The surface this nanobody covers is a largely hydrophobic patch, formed by a helix and neighbouring strands, on a transposase IS200-like domain-containing protein from Myroides.

Target sequence: MNLNNKIYRSPSNRAQWWDYSNNGTYFITICTKDRINYFGTIQQEEIILSPLGHSVLKCWNNIPLYHPYVILDAFIIMPNHIHGILHINNSNTFNDNSTLKKECKVTSGSLGSIIRGFKVGVKKDAYTLNIPFFWQPRYHDHIIRTAESYIKIANYIIMNPITWKQDKFYNNL

Starting nanobody: QVQLQESGGGLVQAGGSLRLSCAASGNISIDFTMGWYRQAPGKEREFVAAIFGGDRTLYADSVKGRFTISRDNAKNTVYLQMNSLKPEDTAVYYCASMTLGYWGQGTQVTVSS

This is the structural model for those sequences.
């Protein structure tokens, strides 16, 4: 099998996606408290970021600096929430036989630590900007296991500014 | 300001080929996930193809085997090679930076029967 290019056609794409998902592919939604539109406004089907919206973009893009095993995928900042796809690609150091049982740690806390760090970064910037900002507690995550599910979720993310007024998070505050 | 610019659209006969280009400008990196979408009149914009980091690709079932997404990092450009075109492929085609959530302006592809 070619390392740069699977010799199989559609099954190769599906197998490649499956291997990628075995490292964890997550759809993430994080909302502001009370759905307050802290991050900007939608104008002409595009987000126009507020100062705190720019902080969200910065903090999200910085995730791989703190967590090199994370690969960023689709992402959108909406006025009162964000959606993103994260690939947690724990490249196991190739171990010799003496360490086969000691694999890289993969825990649910790894995703939680990533999101907590992101949310804290935005809160720190809000404090610096003198914005009384609060996140809704927790976050929503959904593991993506198939190419078909990925396509549906990625479409939802990239289309969100276009469909904002029909979005379940929409408000006109 | 235009940060993704599509080109290469036009009118083509069924069975023909076109190559679309998406030039990224400014500080937009194409090393992350890039995608092509299309929108026919009166229809919702739909997924066509994506290219991920590491050059893995994904295609909608309706275009598999006919369309190929690729990129050229030296030119900061993503391509969509469209072969065996059908009238059903008629649409405005949009390039997207999936990681930044930004769309290009679109290029019209019209396939005559």
């Amino acid at each position: 099998m070619n390392l740069n290019n699977k010799i199989y056609r559609s099954p190769s794409n599906r197998a490649q996606w499956w291997d990628y998902s075995n490292n964890g592919t997550y759809f993430i939604t994080i909302c502001t408290k009370d759905r307050i539109n802290y991050f900007g406004t939608i104008q002409q089907e595009e987000i126009i970021l507020s100062p705190l919206g720019h902080s969200v973009l910065k903090c999200w893009n910085n995730i791989p600096l703190y967590h090199p095993y994370v690969i960023l995928d689709a992402f959108i900042i909406m006025p009162n929430h964000i959606h993103g796809i994260l690939h947690i690609n724990n490249s196991n150091t190739f171990n010799d036989n003496s360490t086969l049982k000691k694999e890289c740690k993969v825990t649910s806390g790894s995703l939680g630590s990533i999101i907590r760090g992101f949310k804290v970064g935005v809160k720190k910037d809000a404090y610096t900007l003198n914005i009384p900002f609060f996140w809704q507690p927790r976050y929503h995550d959904h593991i993506i296991r198939t190419a078909e599910s990925y396509i549906k979720i990625a479409n939802y993310i990239i289309m969100n500014p276009i469909t904002w007024k029909q979005d379940k998070f929409y408000n006109n505050l | 300001q235009v940060q993704l610019q599509e080109s290469g659209g036009g009118l083509v006969q069924a069975g023909g080929s076109l190559r679309l280009s998406c030039a990224a400008s400014g500080n937009i990196s194409i090393d992350f996930t890039m995608g092509w979408y299309r929108q026919a009149p009166g229809k919702e914009r739909e997924f066509v193809a994506a290219i991920f980091g590491g050059d893995r690709t994904l295609y909608a079932d309706s275009v598999k085997g006919r369309f190929t997404i690729s990129r050229d990092n030296a030119k900061n450009t993503v391509y969509l090679q469209m072969n065996s075109l059908k009238p059903e492929d008629t649409a405005v085609y949009y390039c997207a930076s999936m990681t930044l959530g930004y769309w290009g302006q679109g290029t019209q592809v019209t396939v005559s029967s």

Residues are numbered sequentially along each chain, not by an antibody scheme. At the start, the binder's framework lies against the target helix carrying I151, N155 and I158, while CDR1 and CDR3 meet the strand at target D73 to F75. All structures and binding effects here come from computation rather than experiment.

## Design 1: T99G

Binder T99, in CDR3, hydrogen-bonds to the backbone of target D73. With glycine there, predicted binding is reduced. The pose shifts, and G99 takes over the backbone hydrogen bond to target F75 from binder M98. Glycine may leave the loop too flexible, and the starting design remains the current lead.

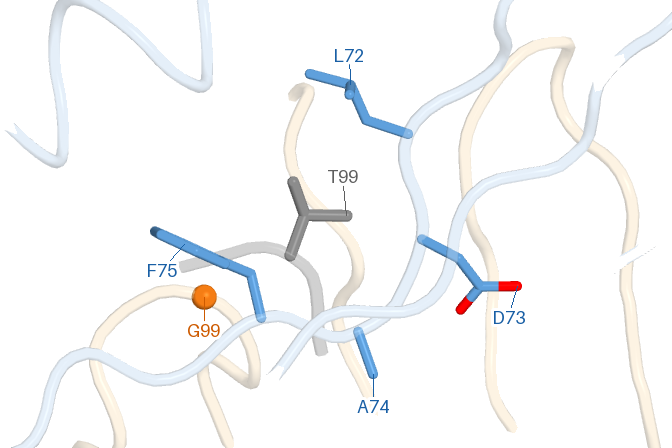
T99G beside target L72 to F75, with the old side chain in gray, the new one in orange and target residues in blue. Here and below, any dashes link polar atoms that lie close in one sampled model; a bond that most other predictions lack is treated as absent in the text.

## Design 2: M98L/T99A

Binder M98 contacts target A74, A154 and I158 and forms a backbone hydrogen bond with F75, while binder T99 bonds to target D73. Changing both gives a large predicted loss. No reliable binding arrangement emerges, so neither mutation can be singled out.

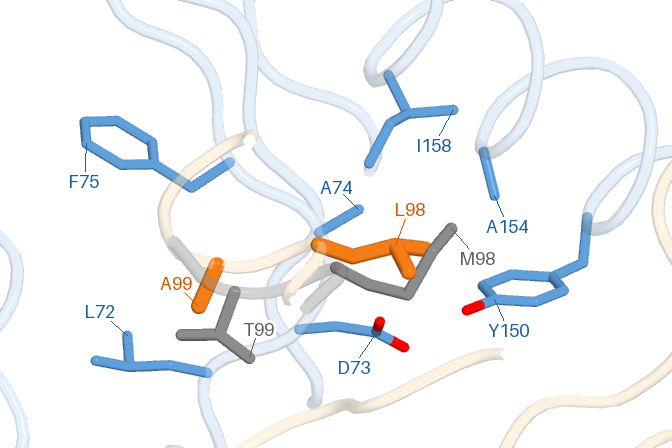
M98L/T99A with target D73, A74, F75, A154 and I158.

## Design 3: T33Y/F52N

In CDR1, binder T33 lies against target D73 and hydrogen-bonds to it; in CDR2, F52 rests on target Y150. The double mutant scores far below the current lead and cannot be placed with confidence. Tyrosine may crowd the site, or the missing phenyl ring may matter.

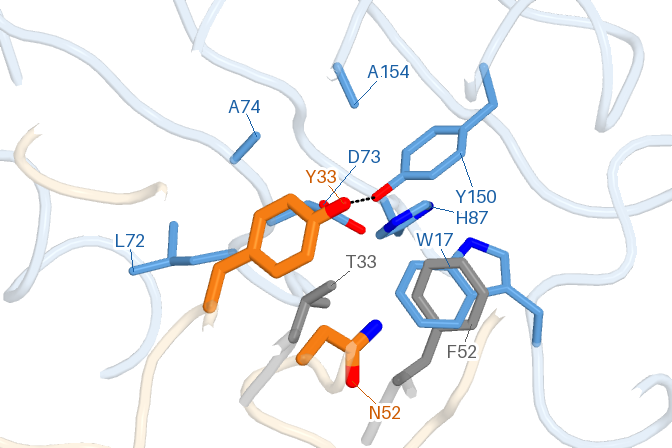
T33Y/F52N near target D73, H87 and Y150.

## Design 4: M98L

This time only binder M98 changes, the residue against target A74, A154 and I158. Predicted binding is improved, and this becomes the current lead.

L98 keeps the contact with target A74 and the backbone bond to F75. It touches less than methionine did, so contacts do not explain the gain, though a less flexible side chain may cost less to fix in place. The loss in design 2 now points to T99A, alone or in combination.

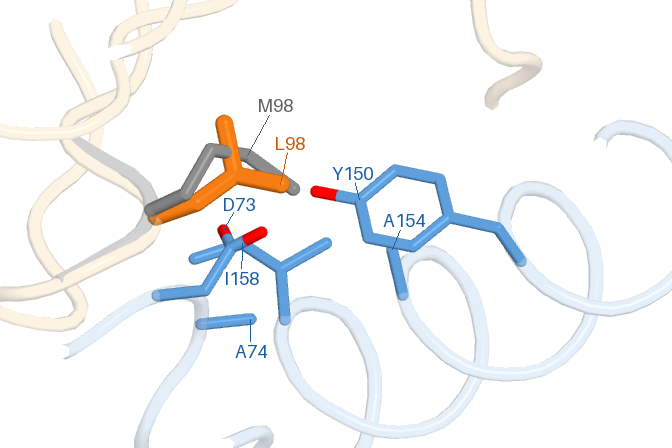
M98L among target A74, A154 and I158.

## Design 5: F52R/T99V

In the current lead, binder F52 touches target D73 and Y150, and binder T99 contacts D73 and bonds to its backbone. The pair gives a predicted gain and is carried forward.

R52 lies against target D73 and H87, bringing positive charge near an acid, while V99 only grazes the target. The pose shifts: binder L98 reaches target I158, and binder L100 meets target L57 and forms a backbone bond with F75. Binder R45 and W103 leave target M159. Valine, β-branched like threonine, may support an extended backbone better than glycine or alanine, but the credit cannot be divided between the mutations.

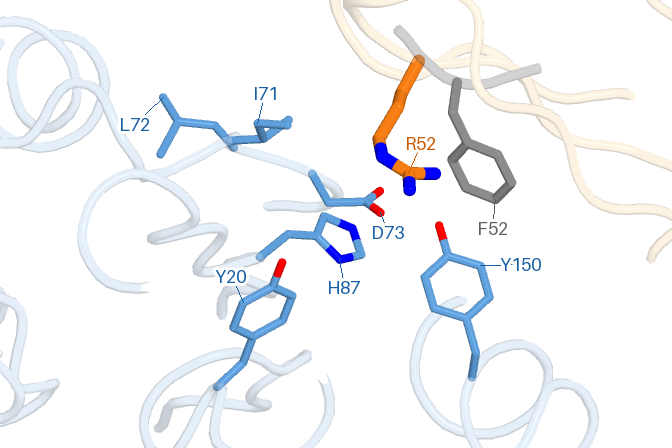
F52R with target D73, H87 and Y150.

## Design 6: G101S

Binder G101, in CDR3, makes only glancing contact with target I76 and I158. Serine is expected to help, and joins the current lead. It fits against target I158 and P161 and hydrogen-bonds to the I158 backbone. A small side chain probably fills space that glycine leaves empty near the end of the helix.

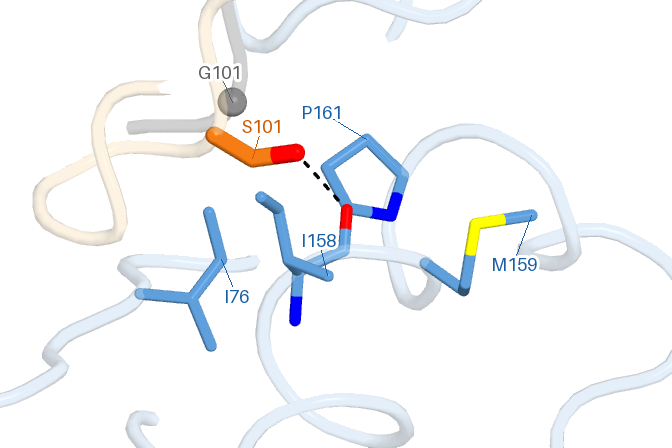
G101S beside target I76, I158 and P161.

## Design 7: L58N/S101M

Binder L58, in CDR2, covers target Y150 and I151, and S101 sits at target I158 and P161. Replacing both sharply reduces predicted binding.

N58 retains only target I151, and M101 turns to target F75 and I76. In the shifted pose, binder L100 loses target L57, I77 and its backbone bond to F75. Methionine may displace the loop, and asparagine is a poor match for a hydrophobic surface; either could contribute.

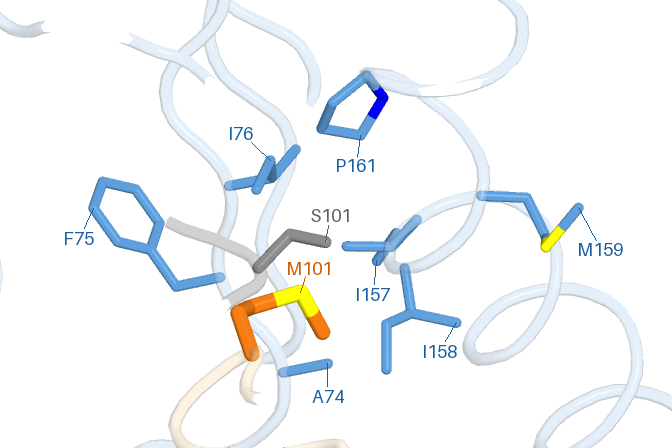
S101M with target F75, I76, I158 and P161.

## Design 8: Y102F

Binder Y102, in CDR3, just brushes target E46. Removing its hydroxyl leaves predicted binding essentially unchanged. F102 has no lasting contact with the target, suggesting that the hydroxyl adds little. The current lead keeps tyrosine.

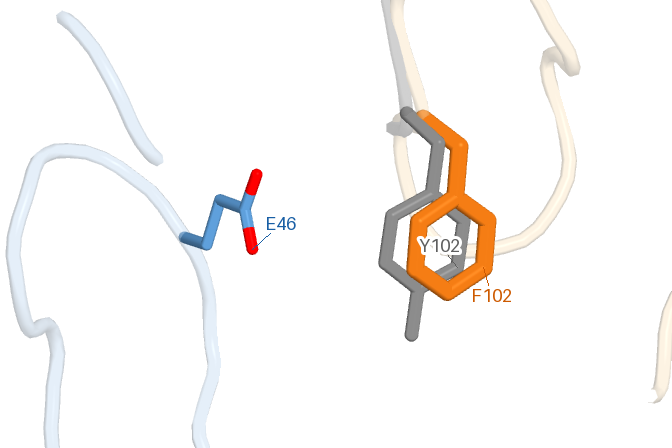
Y102F near target E46.

## Design 9: L100I

Binder L100 nestles against target L57 and I77, with its backbone bonded to F75. Its isomer isoleucine scores below the current lead.

I100 only skims target F75. The pose moves, and binder S101 loses its hydrogen bond and its contact with target P161. Branching closer to the backbone probably fits this site less well, even with size and hydrophobicity conserved.

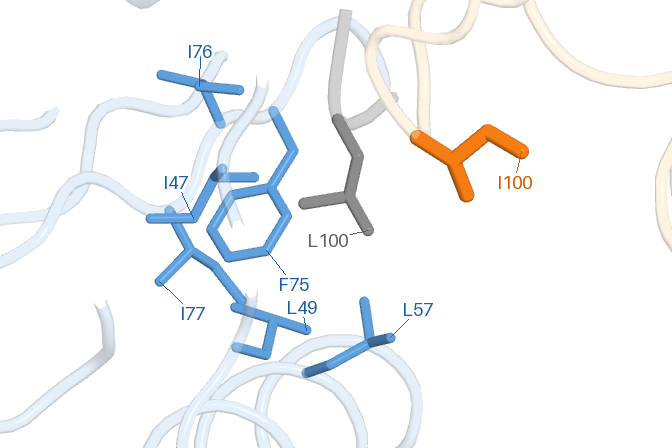
L100I with target L57, F75 and I77.

## Design 10: R52K/S101W

In the current lead, binder R52 forms a salt bridge with target D73, and S101 is tucked against target I158 and P161. Together, the mutations are expected to hurt badly. No dependable pose is found. Lysine preserves the charge, so the bulk of tryptophan is the likelier cause, although neither is tested alone.

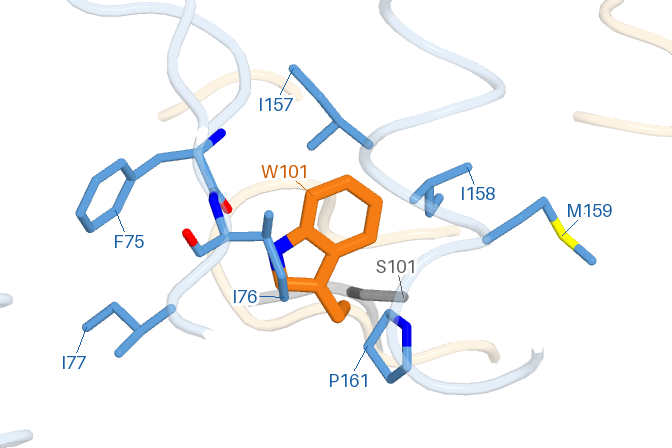
S101W laid onto the earlier design's pose, with target F75, I76, I158 and P161.

## Design 11: S29N

Binder S29, in CDR1, has no persistent contact with the target. The asparagine variant scores level with the current lead and is not kept. N29 also stays clear of the target, which probably explains the tolerance.

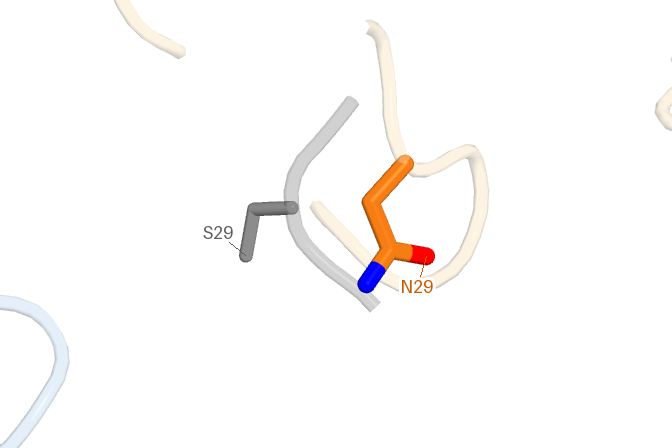
S29N, with the old binder laid onto the new pose and no target residue close enough to draw.

## Design 12: S101R

Binder S101, which touches target I158 and P161 and bonds to the I158 backbone, now changes alone. The result is a large predicted loss.

Locally, R101 looks attractive: it keeps the hydrogen bond, contacts target I76 and P161, and adds a salt bridge to E46. But the pose shifts. Binder L100 loses target L57 and the backbone bond to F75, and binder Y37 loses its hydrogen bond to target N155. As with methionine, accommodating a long side chain seems to unseat L100, and the new salt bridge does not compensate.

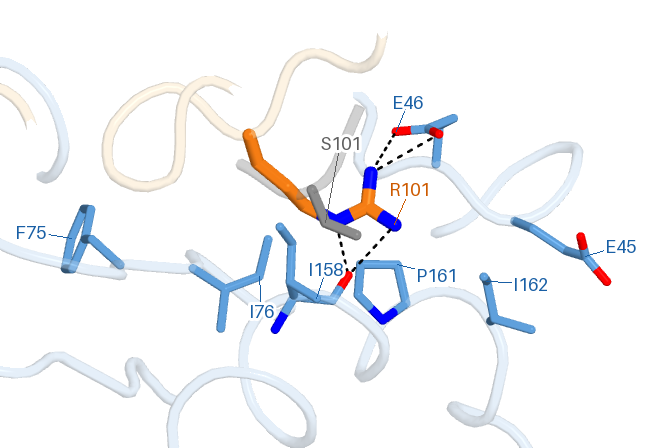
S101R with target E46, I76, I158 and P161.

## Design 13: T33K

Binder T33 touches and hydrogen-bonds to target D73. With lysine, predicted binding is about the same, so threonine stays.

K33 lies along target L72 and D73 without a hydrogen bond or salt bridge. Binder R56 gains a hydrogen bond to target H87, and binder A96 replaces L98 against target I158. These changes may roughly cancel; a positive charge near an acid does not guarantee a gain.

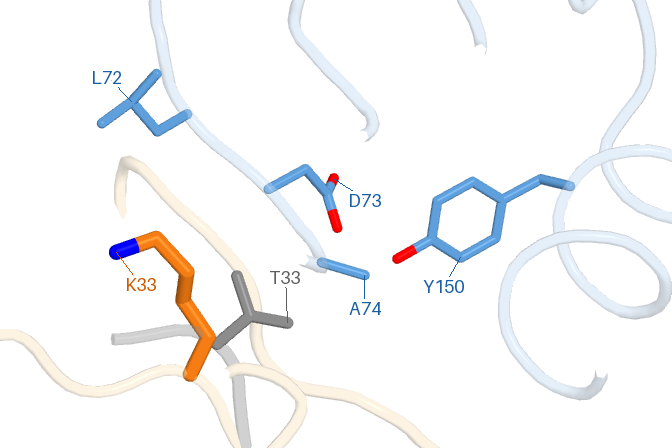
T33K beside target L72 and D73.

## Design 14: L100A

This mutation trims binder L100, whose side chain contacts target L57 and I77. The design scores far below the current lead. A100 keeps the backbone bond to target F75 but reaches neither hydrophobic residue, and renewed contacts of binder R45 and W103 with target M159 do not make up for it. Leucine's side chain therefore appears to be an anchor in its own right.

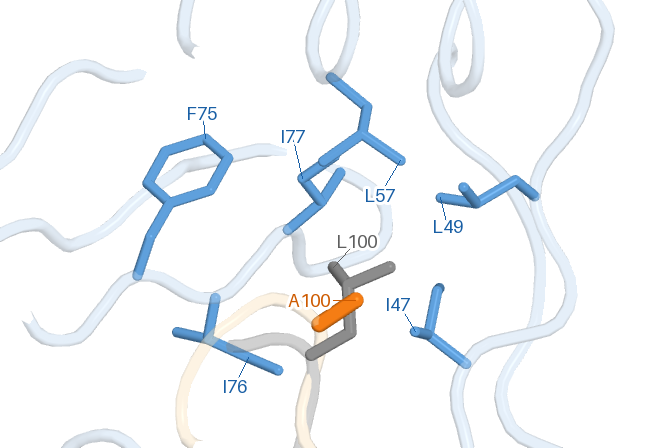
L100A with target L57, F75 and I77.

## Design 15: R56N/S101A

Binder R56, in CDR2, lightly touches target I71 and N89, while S101 contacts target I158 and P161 and bonds to the I158 backbone. There is no clear predicted gain or loss, and the current lead stands.

N56 makes no stable contact. A101 gives up the hydrogen bond but still fits against target I158 and P161. Unless the mutations offset each other, a compact fit matters more here than serine's hydroxyl.

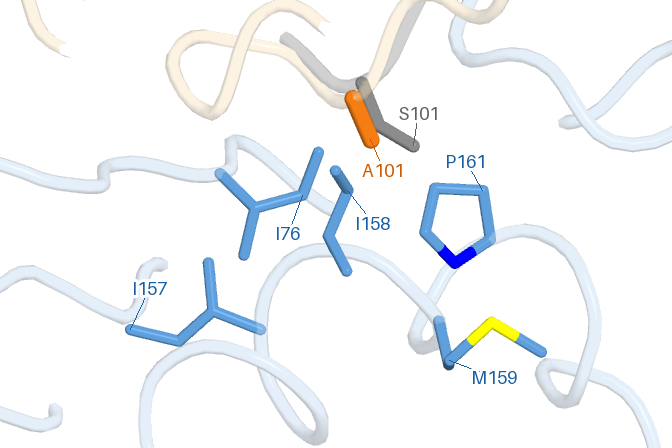
S101A beside target I158 and P161.

## What the target favors

The best design overall is design 6, carrying F52R/M98L/T99V/G101S. Its predicted binding is greatly improved over the start, and its interface is modelled with confidence.

Final nanobody: QVQLQESGGGLVQAGGSLRLSCAASGNISIDFTMGWYRQAPGKEREFVAAIRGGDRTLYADSVKGRFTISRDNAKNTVYLQMNSLKPEDTAVYYCASLVLSYWGQGTQVTVSS

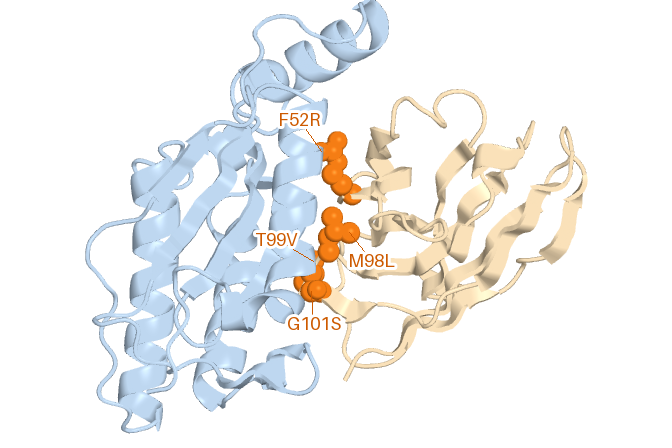
The final complex, with the target in pale blue, the binder in pale orange and side chains that differ from the start as orange spheres.

The predictions favor a CDR3 whose backbone pairs with target F75 through binder positions 98 and 100. Leucine suits both, contacting target A74 and I158 from 98, and L57 and I77 from 100. Between them, β-branched valine or threonine appears preferable. Position 101 calls for a small side chain, serine or probably alanine, against target I158 and P161.

Around this core, binder T33 and R52 offer target D73 a hydrogen bond and a salt bridge, although lysine is tolerated at 33 and R52 is never isolated. Binder F47, L58 and W103 cover hydrophobic parts of the target helix, and Y37 bonds to target N155, but none of these is tested alone. Binder positions 29, 102 and probably 56 tolerate the changes tried.

The predictions argue against glycine and probably alanine at binder 99, isoleucine or alanine at 100, and long or bulky side chains at 101. An added contact is unlikely to help if it pulls binder L100 from its place.